# Side-chain swaps in a minibinder against nucleoid-associated protein FFWV33_13165

A glutamine sits partway along the target's first helix, offering its polar amide in a site otherwise rich in methionine and leucine. That target is the nucleoid-associated protein FFWV33_13165 from Flavobacterium, or possibly one domain of it, and the binder was an 83-residue helical miniprotein. Every structure and every effect on binding described here was predicted by computer, and none was measured.

Target sequence: MDLMGMMGKLKETQNKIEETKKRLDTVLVDEQSTDGLFKVTMTANRKVTAVTIADELLEDKEQLEDYIIMVLNKAIEKATKVNEAELDAVAKMDMPMIPGMDNLFK

Starting binder: SDEEAERAFDAIAALIERMIAHAERYMEERGDSSEEIEELLEEAQEKLREYKKNHPNMTPVEQIDALLEIFDIAMELVEKILS

Predicted complex (target, then binder):
Amino acid sequence: MDLMGMMGKLKETQNKIEETKKRLDTVLVDEQSTDGLFKVTMTANRKVTAVTIADELLEDKEQLEDYIIMVLNKAIEKATKVNEAELDAVAKMDMPMIPGMDNLFK
Amino acid sequence: SDEEAERAFDAIAALIERMIAHAERYMEERGDSSEEIEELLEEAQEKLREYKKNHPNMTPVEQIDALLEIFDIAMELVEKILS
């Protein structure tokens, strides 16, 4: 495969990556506190779609704030892992096998 | 596999580098270039240097985007020096 063919493949792959970024808006991840009192759902693009707060957390503002920070950061990490795995897989899926450098200069 | 993808990216970068070097030699041999052509050469060279420096820490998506950008600049350069 010559340079022009390789660049054409890269462009096709770039288009598939953009399509996948759009699809990731429909992929959901869930996280919660260890005790289950605070739950969050977000897309694989890190857009929060739902939050659930148990009534007992409403009694202590600082405790609730700590729960939010912990669970949101955990959810963001999880969503990021899904996002990167999906995009990296698409980016590598159709990469051409490159023969030795000598073959490219014929 | 991850290794196959990295070899592909490295080979593409090497070919783009040779394309740019060929264009530079052609410009030097003719001794005739416009400011626009010289700016394209400088931009292509600078972006390729940044790619070589940064690519070990780039995702495959970032590498694809960068290589496509550098190639587009190099192609514009070649088209203008051959026109």
């Amino acid at each position: 495969m010559d340079l022009m063919g390789m660049m054409g493949k890269l462009k096709e792959t770039q288009n598939k990556i953009e399509e996948t970024k759009k699809r990731l808006d429909t992929v959901l991840v869930d996280e919660q506190s260890t005790d289950g009192l605070f739950k969050v759902t977000m897309t694989a693009n890190r857009k929060v779609t739902a939050v659930t707060i148990a009534d007992e957390l409403l009694e202590d503002k600082e405790q609730l704030e700590d729960y939010i920070i912990m669970v949101l950061n955990k959810a963001i990490e999880k969503a990021t892992k899904v996002n990167e795995a999906e995009l990296d897989a698409v980016a590598k899926m159709d990469m051409p096998m490159i023969p030795g450098m000598d073959n490219l200069f014929k | 596999s991850d290794e196959e993808a990295e070899r592909a990216f490295d080979a593409i970068a090497a070919l783009i580098e040779r394309m740019i070097a060929h264009a530079e030699r052609y410009m030097e041999e003719r001794g005739d270039s416009s400011e626009e052509i010289e700016e394209l050469l400088e931009e292509a060279q600078e972006k390729l240097r940044e790619y070589k420096k940064n690519h070990p820490n780039m995702t495959p998506v970032e590498q694809i985007d960068a290589l496509l950008e550098i190639f587009d600049i190099a192609m514009e350069l070649v088209e203008k020096i051959l026109s």

The glutamine is target Q14, and in the starting model it formed a hydrogen bond with binder D65. Around it, the binder's third helix laid V61, I64, L68 and F71 along the target's first helix, while binder P60 met target D88 and K92. The binder's first helix used I12, L15 and I16 to cover target L3, M6, M7 and L10, and also reached the stretch from target K92 to F105.

A script chose the swaps. Each variant was built on the best design so far, called the template, and compared with it.

## A8K

A8K, in the binder's first helix, ranked about level with the template. The alanine had rested against target I98, and the longer lysine also reached target M95 and M101, while binder I12 lost target M6. Lysine's hydrocarbon stem can lie along a greasy surface, but the extra reach brought no predicted gain, and the swap was dropped.

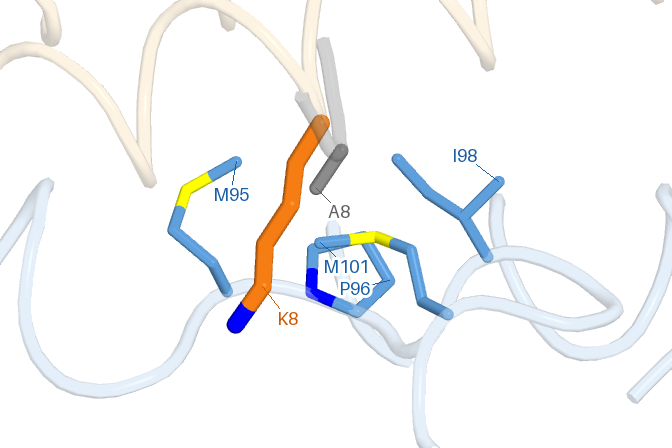
A8K beside target M95, P96, I98 and M101, with the old side chain in gray, the new one in orange and the target's residues in blue. Dashes in these pictures mark polar contacts in a single prediction; the description keeps to bonds found in a majority of the models.

## I12M/I64L

The pair I12M/I64L underperformed badly in silico. Binder I12 had touched target M6 and L10 from the first helix, and binder I64 had touched target L10, T13 and A91 from the third. With both replaced, the complex could not be modelled reliably, so there were no new contacts to read. Both swaps kept a hydrophobic side chain, which suggests that shape matters around target L10, though this variant could not separate their effects.

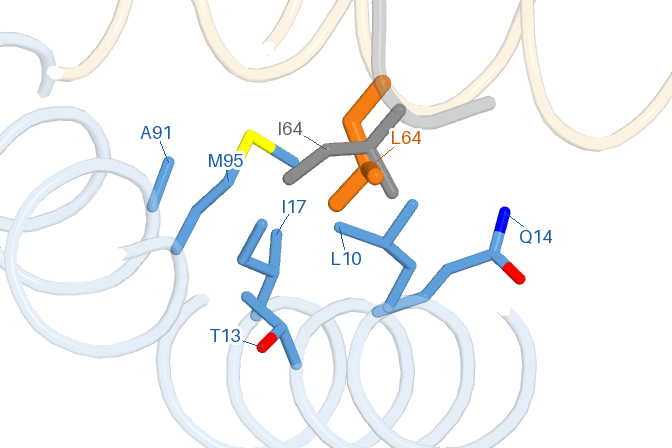
I64L with target L10, T13, Q14, I17, A91 and M95.

## F9L

Shrinking a first-helix side chain with F9L made no real difference to predicted binding. Leucine lay against target M95 just as phenylalanine had. Elsewhere, binder I12 picked up target M7, and binder I64 traded target T13 for M95. The methionine apparently did not require an aromatic partner, but with nothing gained the template kept F9.

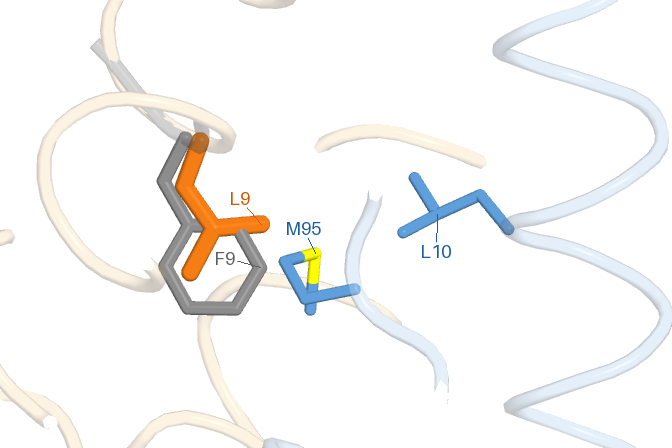
F9L near target L10 and M95.

## E4K/I64T

E4K/I64T was computed to be roughly neutral and was not kept. Near the start of the binder, lysine touched target M97 as glutamate had, despite the reversed charge. In the third helix, threonine kept isoleucine's contact with target L10 but exchanged target T13 and A91 for Q14 and I17. Threonine, like isoleucine, branches at the beta carbon, right next to the backbone. That shared shape may explain why a more polar residue was tolerated, although the two swaps could have offset each other.

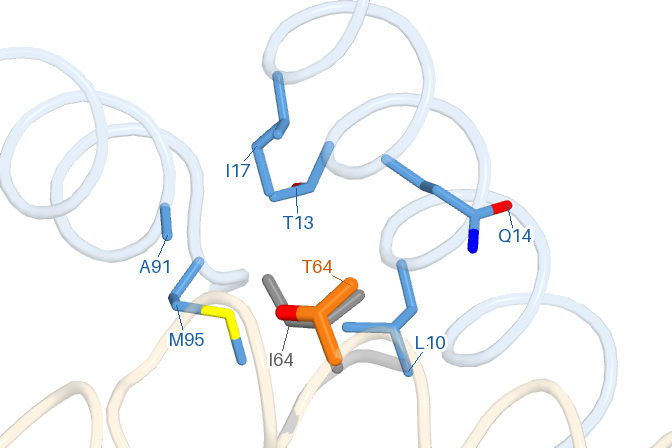
I64T among target L10, T13, Q14, I17, A91 and M95.

## E4A/L68I

E4A/L68I outperformed the template in silico. Trimming binder position 4 to alanine gave up target M97 and left only a glancing contact with target P96. In the third helix, isoleucine met the same target residues as leucine: M7, L10, K11 and Q14. One turn away, binder D72 gained a salt bridge with target K11, while binder I16 lost its hold on target M7.

The reshaped side chain may have let the lysine and aspartate meet, and alanine is also a good helix former. Neither swap was tested alone, so the credit belongs to the pair. Both were carried into the new template.

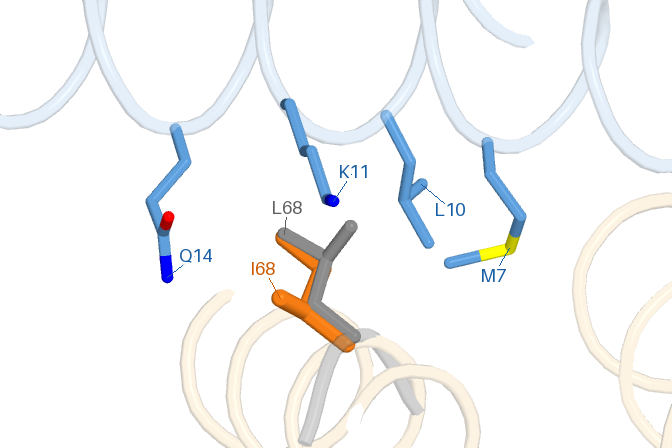
L68I against target M7, L10, K11 and Q14.

## M75K

Adding a charge late in the third helix with M75K left the ranking essentially unchanged. Methionine had only brushed target M4, and lysine did the same, while binder I16 gained contact with target L3. Position 75 seemed too peripheral for the change in chemistry to count, and the template stayed as it was.

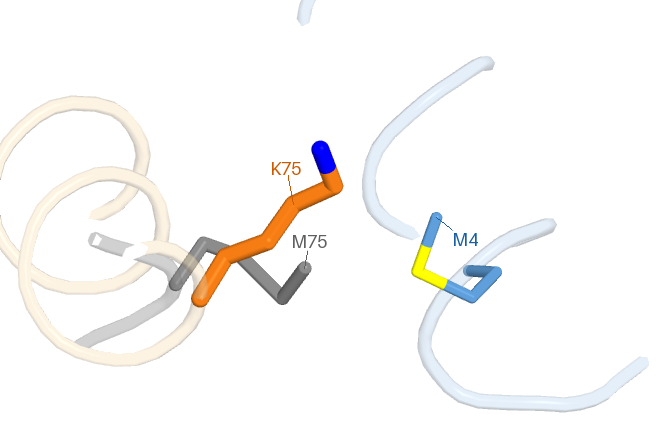
M75K next to target M4.

## K47N

K47N, in the binder's second helix, ranked neither better nor worse. Neither lysine nor asparagine made a lasting contact with the target, so the swap was not adopted. Binder I16 again picked up target L3, a hint that such small shifts can appear without meaning much.

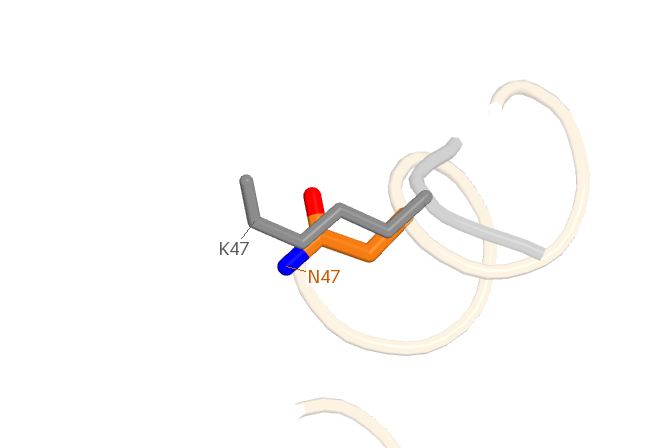
K47N, with no target residue close enough to be drawn.

## F9Y/I16H

With F9Y/I16H, both in the first helix, the design was a poorer predicted binder. Tyrosine kept the contact with target M95 and added a hydrogen bond to the backbone of target A91. Histidine, like the isoleucine before it, only skimmed target L3 and M7. The contacts did not explain the decline. Either swap might have paid a price for placing polar atoms in greasy surroundings, and the new hydrogen bond was not enough to keep the pair.

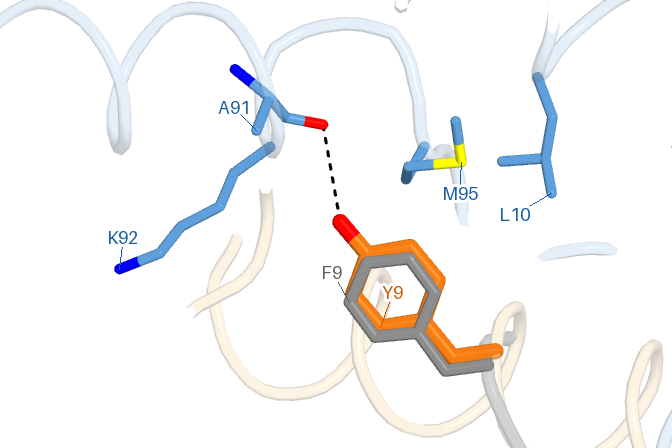
F9Y with target L10, A91, K92 and M95.

## I12M/I16V

I12M/I16V ranked far worse than the template. Methionine at binder position 12 still met target M6 and L10 and stretched to target M95, while the shorter valine lost even the light touch on target L3 and M7. Binder M75 gained target M4, but binder A5 lost target M95 and binder L67 lost target L10.

A flexible methionine may have braced the interface less well than a compact isoleucine. Both variants containing I12M fared very poorly, which casts suspicion on it, but each carried a second swap.

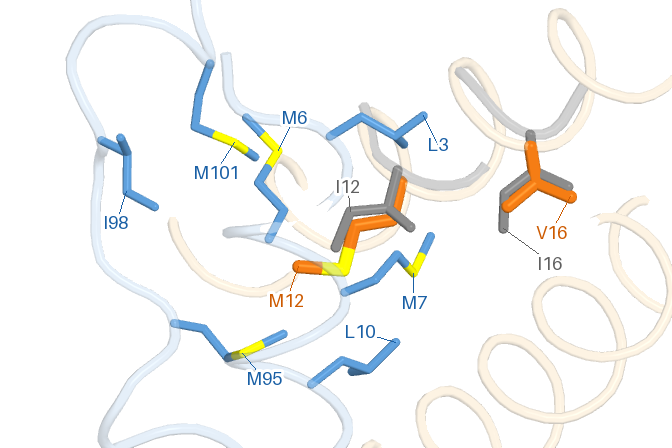
I12M and I16V with target L3, M6, M7, L10, M95, I98 and M101.

## I68Y

Placing an aromatic ring in the third helix with I68Y was computed to be strongly unfavorable. Tyrosine still touched target M7, K11 and Q14, but no longer L10. Binder L67 also lost target L10, and the salt bridge between binder D72 and target K11 disappeared, although binder I64 gained target Q14. The ring was probably too bulky for a space that had accommodated leucine and isoleucine, so I68 stayed.

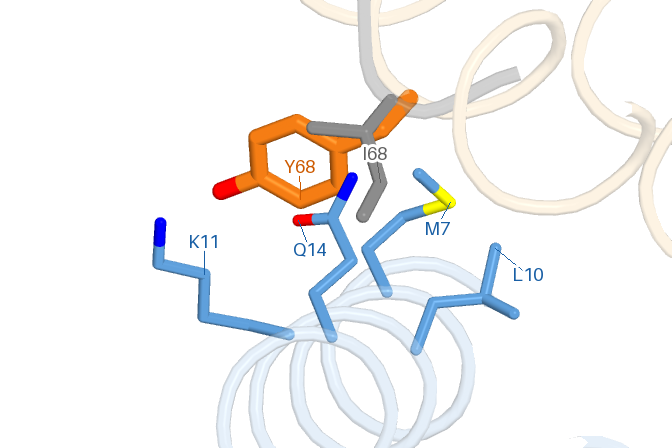
I68Y beside target M7, L10, K11 and Q14.

## I12E

I12E underperformed by a wide margin in silico. The first-helix isoleucine had nestled against target M6 and L10, and with glutamate there the model gave no trustworthy placement of the binder. A carboxylate is costly to strip of water, and those hydrophobic neighbors offer nothing in return. That is the likely reason, and this time position 12 alone was responsible.

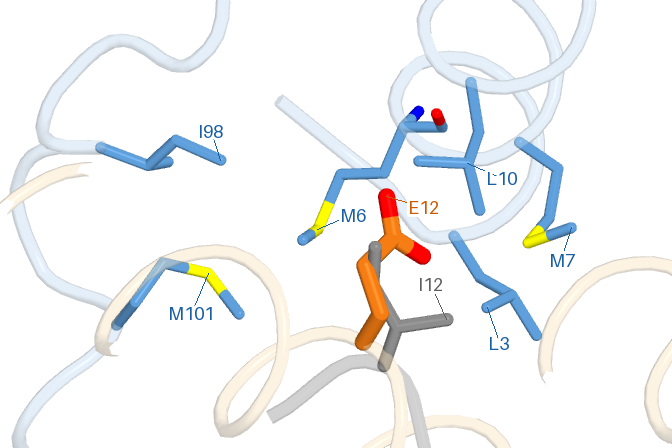
I12E amid target L3, M6, M7, L10, I98 and M101.

## I68V

The smaller side chain of I68V performed on a par with the template in silico. Valine preserved the contacts with target M7, L10, K11 and Q14, while binder I16 gained target L3 and binder I64 gained target Q14. This third-helix position evidently tolerated losing a carbon much better than gaining a ring. The template nevertheless kept isoleucine.

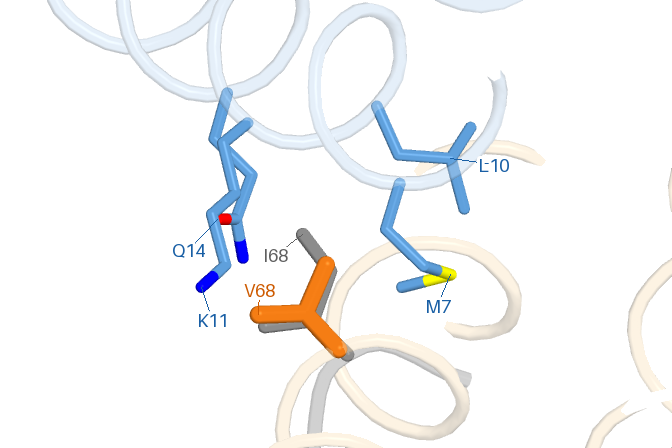
I68V facing target M7, L10, K11 and Q14.

## A11Y

A11Y, in the first helix, was about as good a predicted binder as the template. Alanine had touched target M101 and L104, and tyrosine kept both while extending to target M6. There seemed to be room for a ring on this side of the interface, but filling it earned nothing, and the swap was left behind.

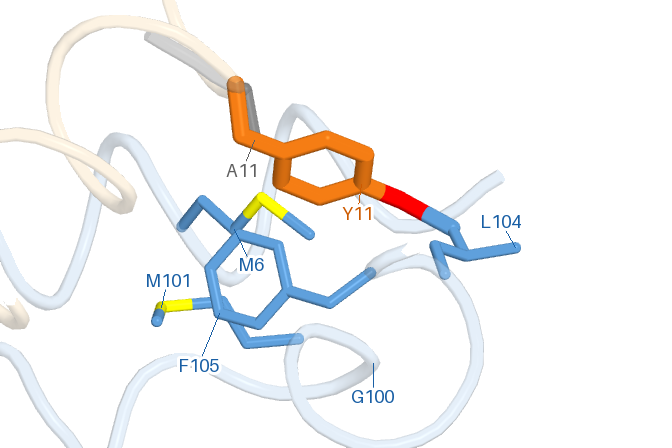
A11Y with target M6, G100, M101, L104 and F105.

## D65V

Exchanging an acid for a hydrophobic residue with D65V ranked worse. From the third helix, the aspartate had formed a hydrogen bond with target Q14, whereas valine merely grazed it. Valine's side chain cannot accept a hydrogen bond, so the glutamine's amide lost a partner. That loss plausibly explains the result, and D65 was retained.

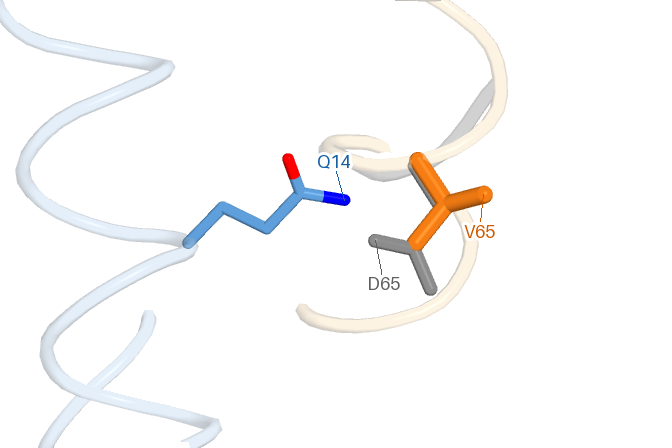
D65V next to target Q14.

## I64L

On its own, I64L produced a much poorer predicted binder. Isoleucine had bridged target L10 and A91, which lie on different helices, while leucine kept L10 and exchanged A91 for target T13. The effects spread: binder A5 lost target M95, binder I12 lost target M6 and binder L67 lost target L10. New contacts from binder F71 to target M6 and L10, and from binder M75 to target M4, did not compensate.

Leucine has the same atoms as isoleucine but branches one carbon farther out. Since threonine had been tolerated here alongside E4K, branching close to the backbone may be what suits this spot. I64L could also have contributed to the earlier result for I12M/I64L.

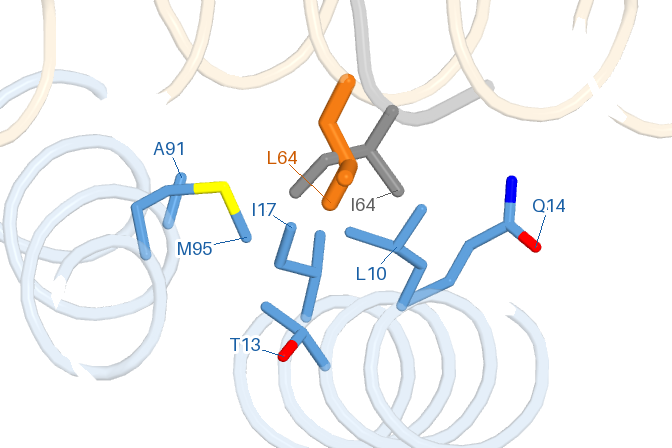
I64L among target L10, T13, Q14, I17, A91 and M95.

## P60N

P60N, at the start of the third helix, was computed to be favorable. Proline had leaned against target D88 and K92, and asparagine instead formed a hydrogen bond with D88. Binder A8 gained target I98 and binder A11 gained target G100. On the other side of the ledger, binder A5 lost target K92, and binder D2 came close to the like charge of target D88.

An amide can donate a hydrogen bond to a carboxylate, which proline cannot, so asparagine probably suited this charged edge better. The variant became the template.

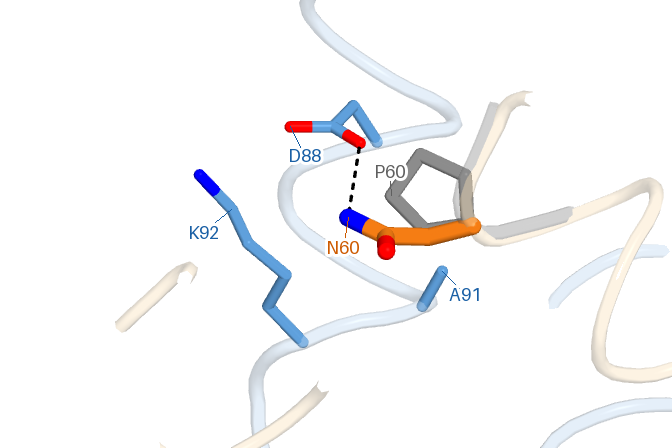
P60N near target D88, A91 and K92.

## A8R

The first-helix swap A8R underperformed in silico. Alanine had sat against target I98, whereas arginine lay along target M95 and P96 and formed a hydrogen bond to the P96 backbone. Binder A11 gained target F105 but lost target G100, and binder A4 and A5 lost target P96 and M95, respectively.

Arginine may have disturbed the close fit of these alanines against the target. Length and charge alone are an unlikely explanation, since lysine had been neutral here on an earlier template and had kept target I98. Alanine remained.

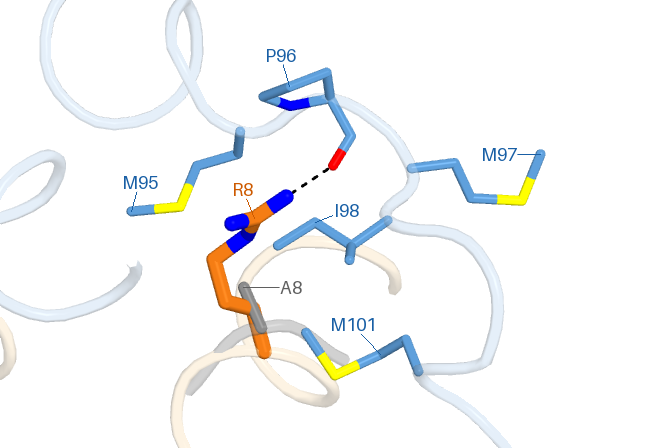
A8R with target M95, P96, M97, I98 and M101.

## V61A

Trimming the third helix with V61A ranked much worse. Valine had spanned target I17 and L87, but alanine reached only I17. Binder I64 gained target T13, while binder A4, A11 and L15 lost target P96, G100 and L104, respectively. Removing two methyl groups probably left a hollow between the target's helices and loosened the fit farther away, so V61 was kept.

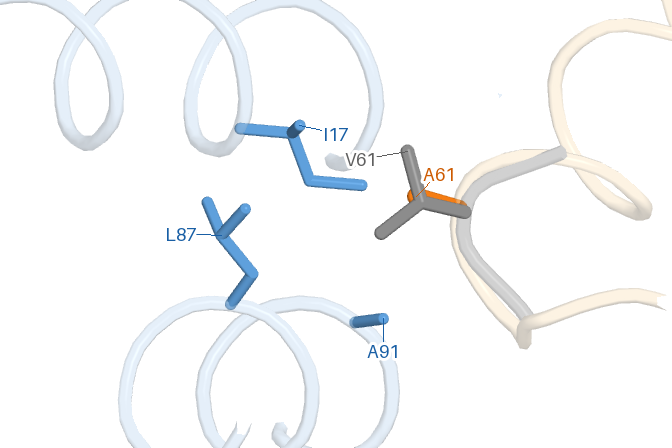
V61A beside target I17, L87 and A91.

## A4L/F71W

Enlarging two side chains with A4L/F71W was computed to be unfavorable. In the first helix, alanine had touched target M95 and P96, but leucine found no stable partner. In the third, tryptophan covered target L3, M4 and M7 just as phenylalanine had. Binder A8 and I12 both lost target I98, and binder A11 lost target G100. The losses clustered along the target's loop, but either swap could have caused them, and neither was kept.

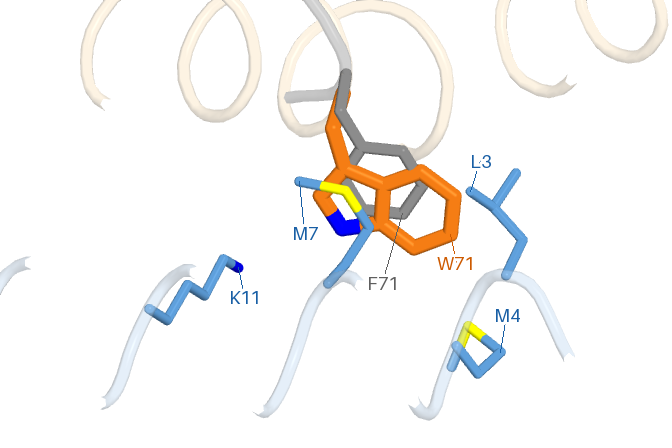
F71W against target L3, M4, M7 and K11.

## The final design

The best design overall was the P60N variant, carrying E4A/P60N/L68I relative to the start. It ranked far better than the starting binder, and its interface was predicted with confidence.

Final binder: SDEAAERAFDAIAALIERMIAHAERYMEERGDSSEEIEELLEEAQEKLREYKKNHPNMTNVEQIDALIEIFDIAMELVEKILS

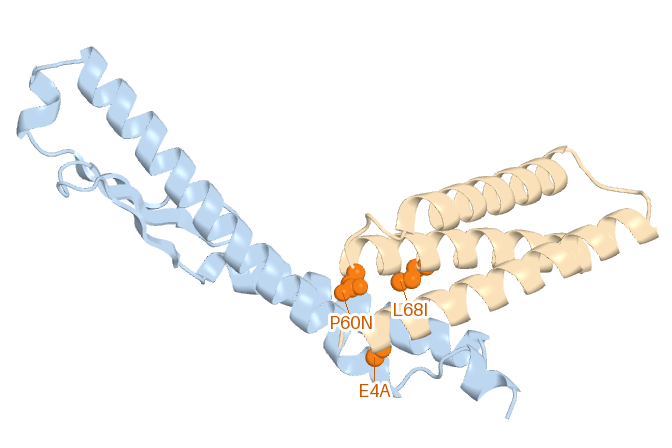
The whole final complex, with the target in pale blue, the binder in pale orange and the side chains that differ from the start as orange spheres.

## What this target wants

The predictions favor a core of compact, branched hydrophobic side chains. On the binder, that means isoleucine at 12 against target M6, L10 and I98, valine at 61 between target I17 and L87, and isoleucine at 64 between target L10 and A91. Isoleucine or valine suits position 68, facing target M7, L10, K11 and Q14. Binder F9, L15 and F71 complete the hydrophobic surface in the model, with leucine an acceptable alternative at 9.

Around that core, they favor polar partners for polar residues: binder N60 for target D88 and binder D65 for target Q14. The modelled salt bridges from binder D2 to target K92 and from binder D72 to target K11 follow the same pattern, although neither position was varied. Alanine was sufficient at binder positions 4, 8 and 11, where no larger replacement tried improved the ranking.

The predictions weigh most heavily against glutamate at binder position 12, alanine at 61, leucine at 64 and tyrosine at 68, and more moderately against arginine at 8 and valine at 65. Methionine at 12 is suspect too, though it was never tested alone. Overall, they favor a close match in shape, with polar groups at the rim, over added bulk.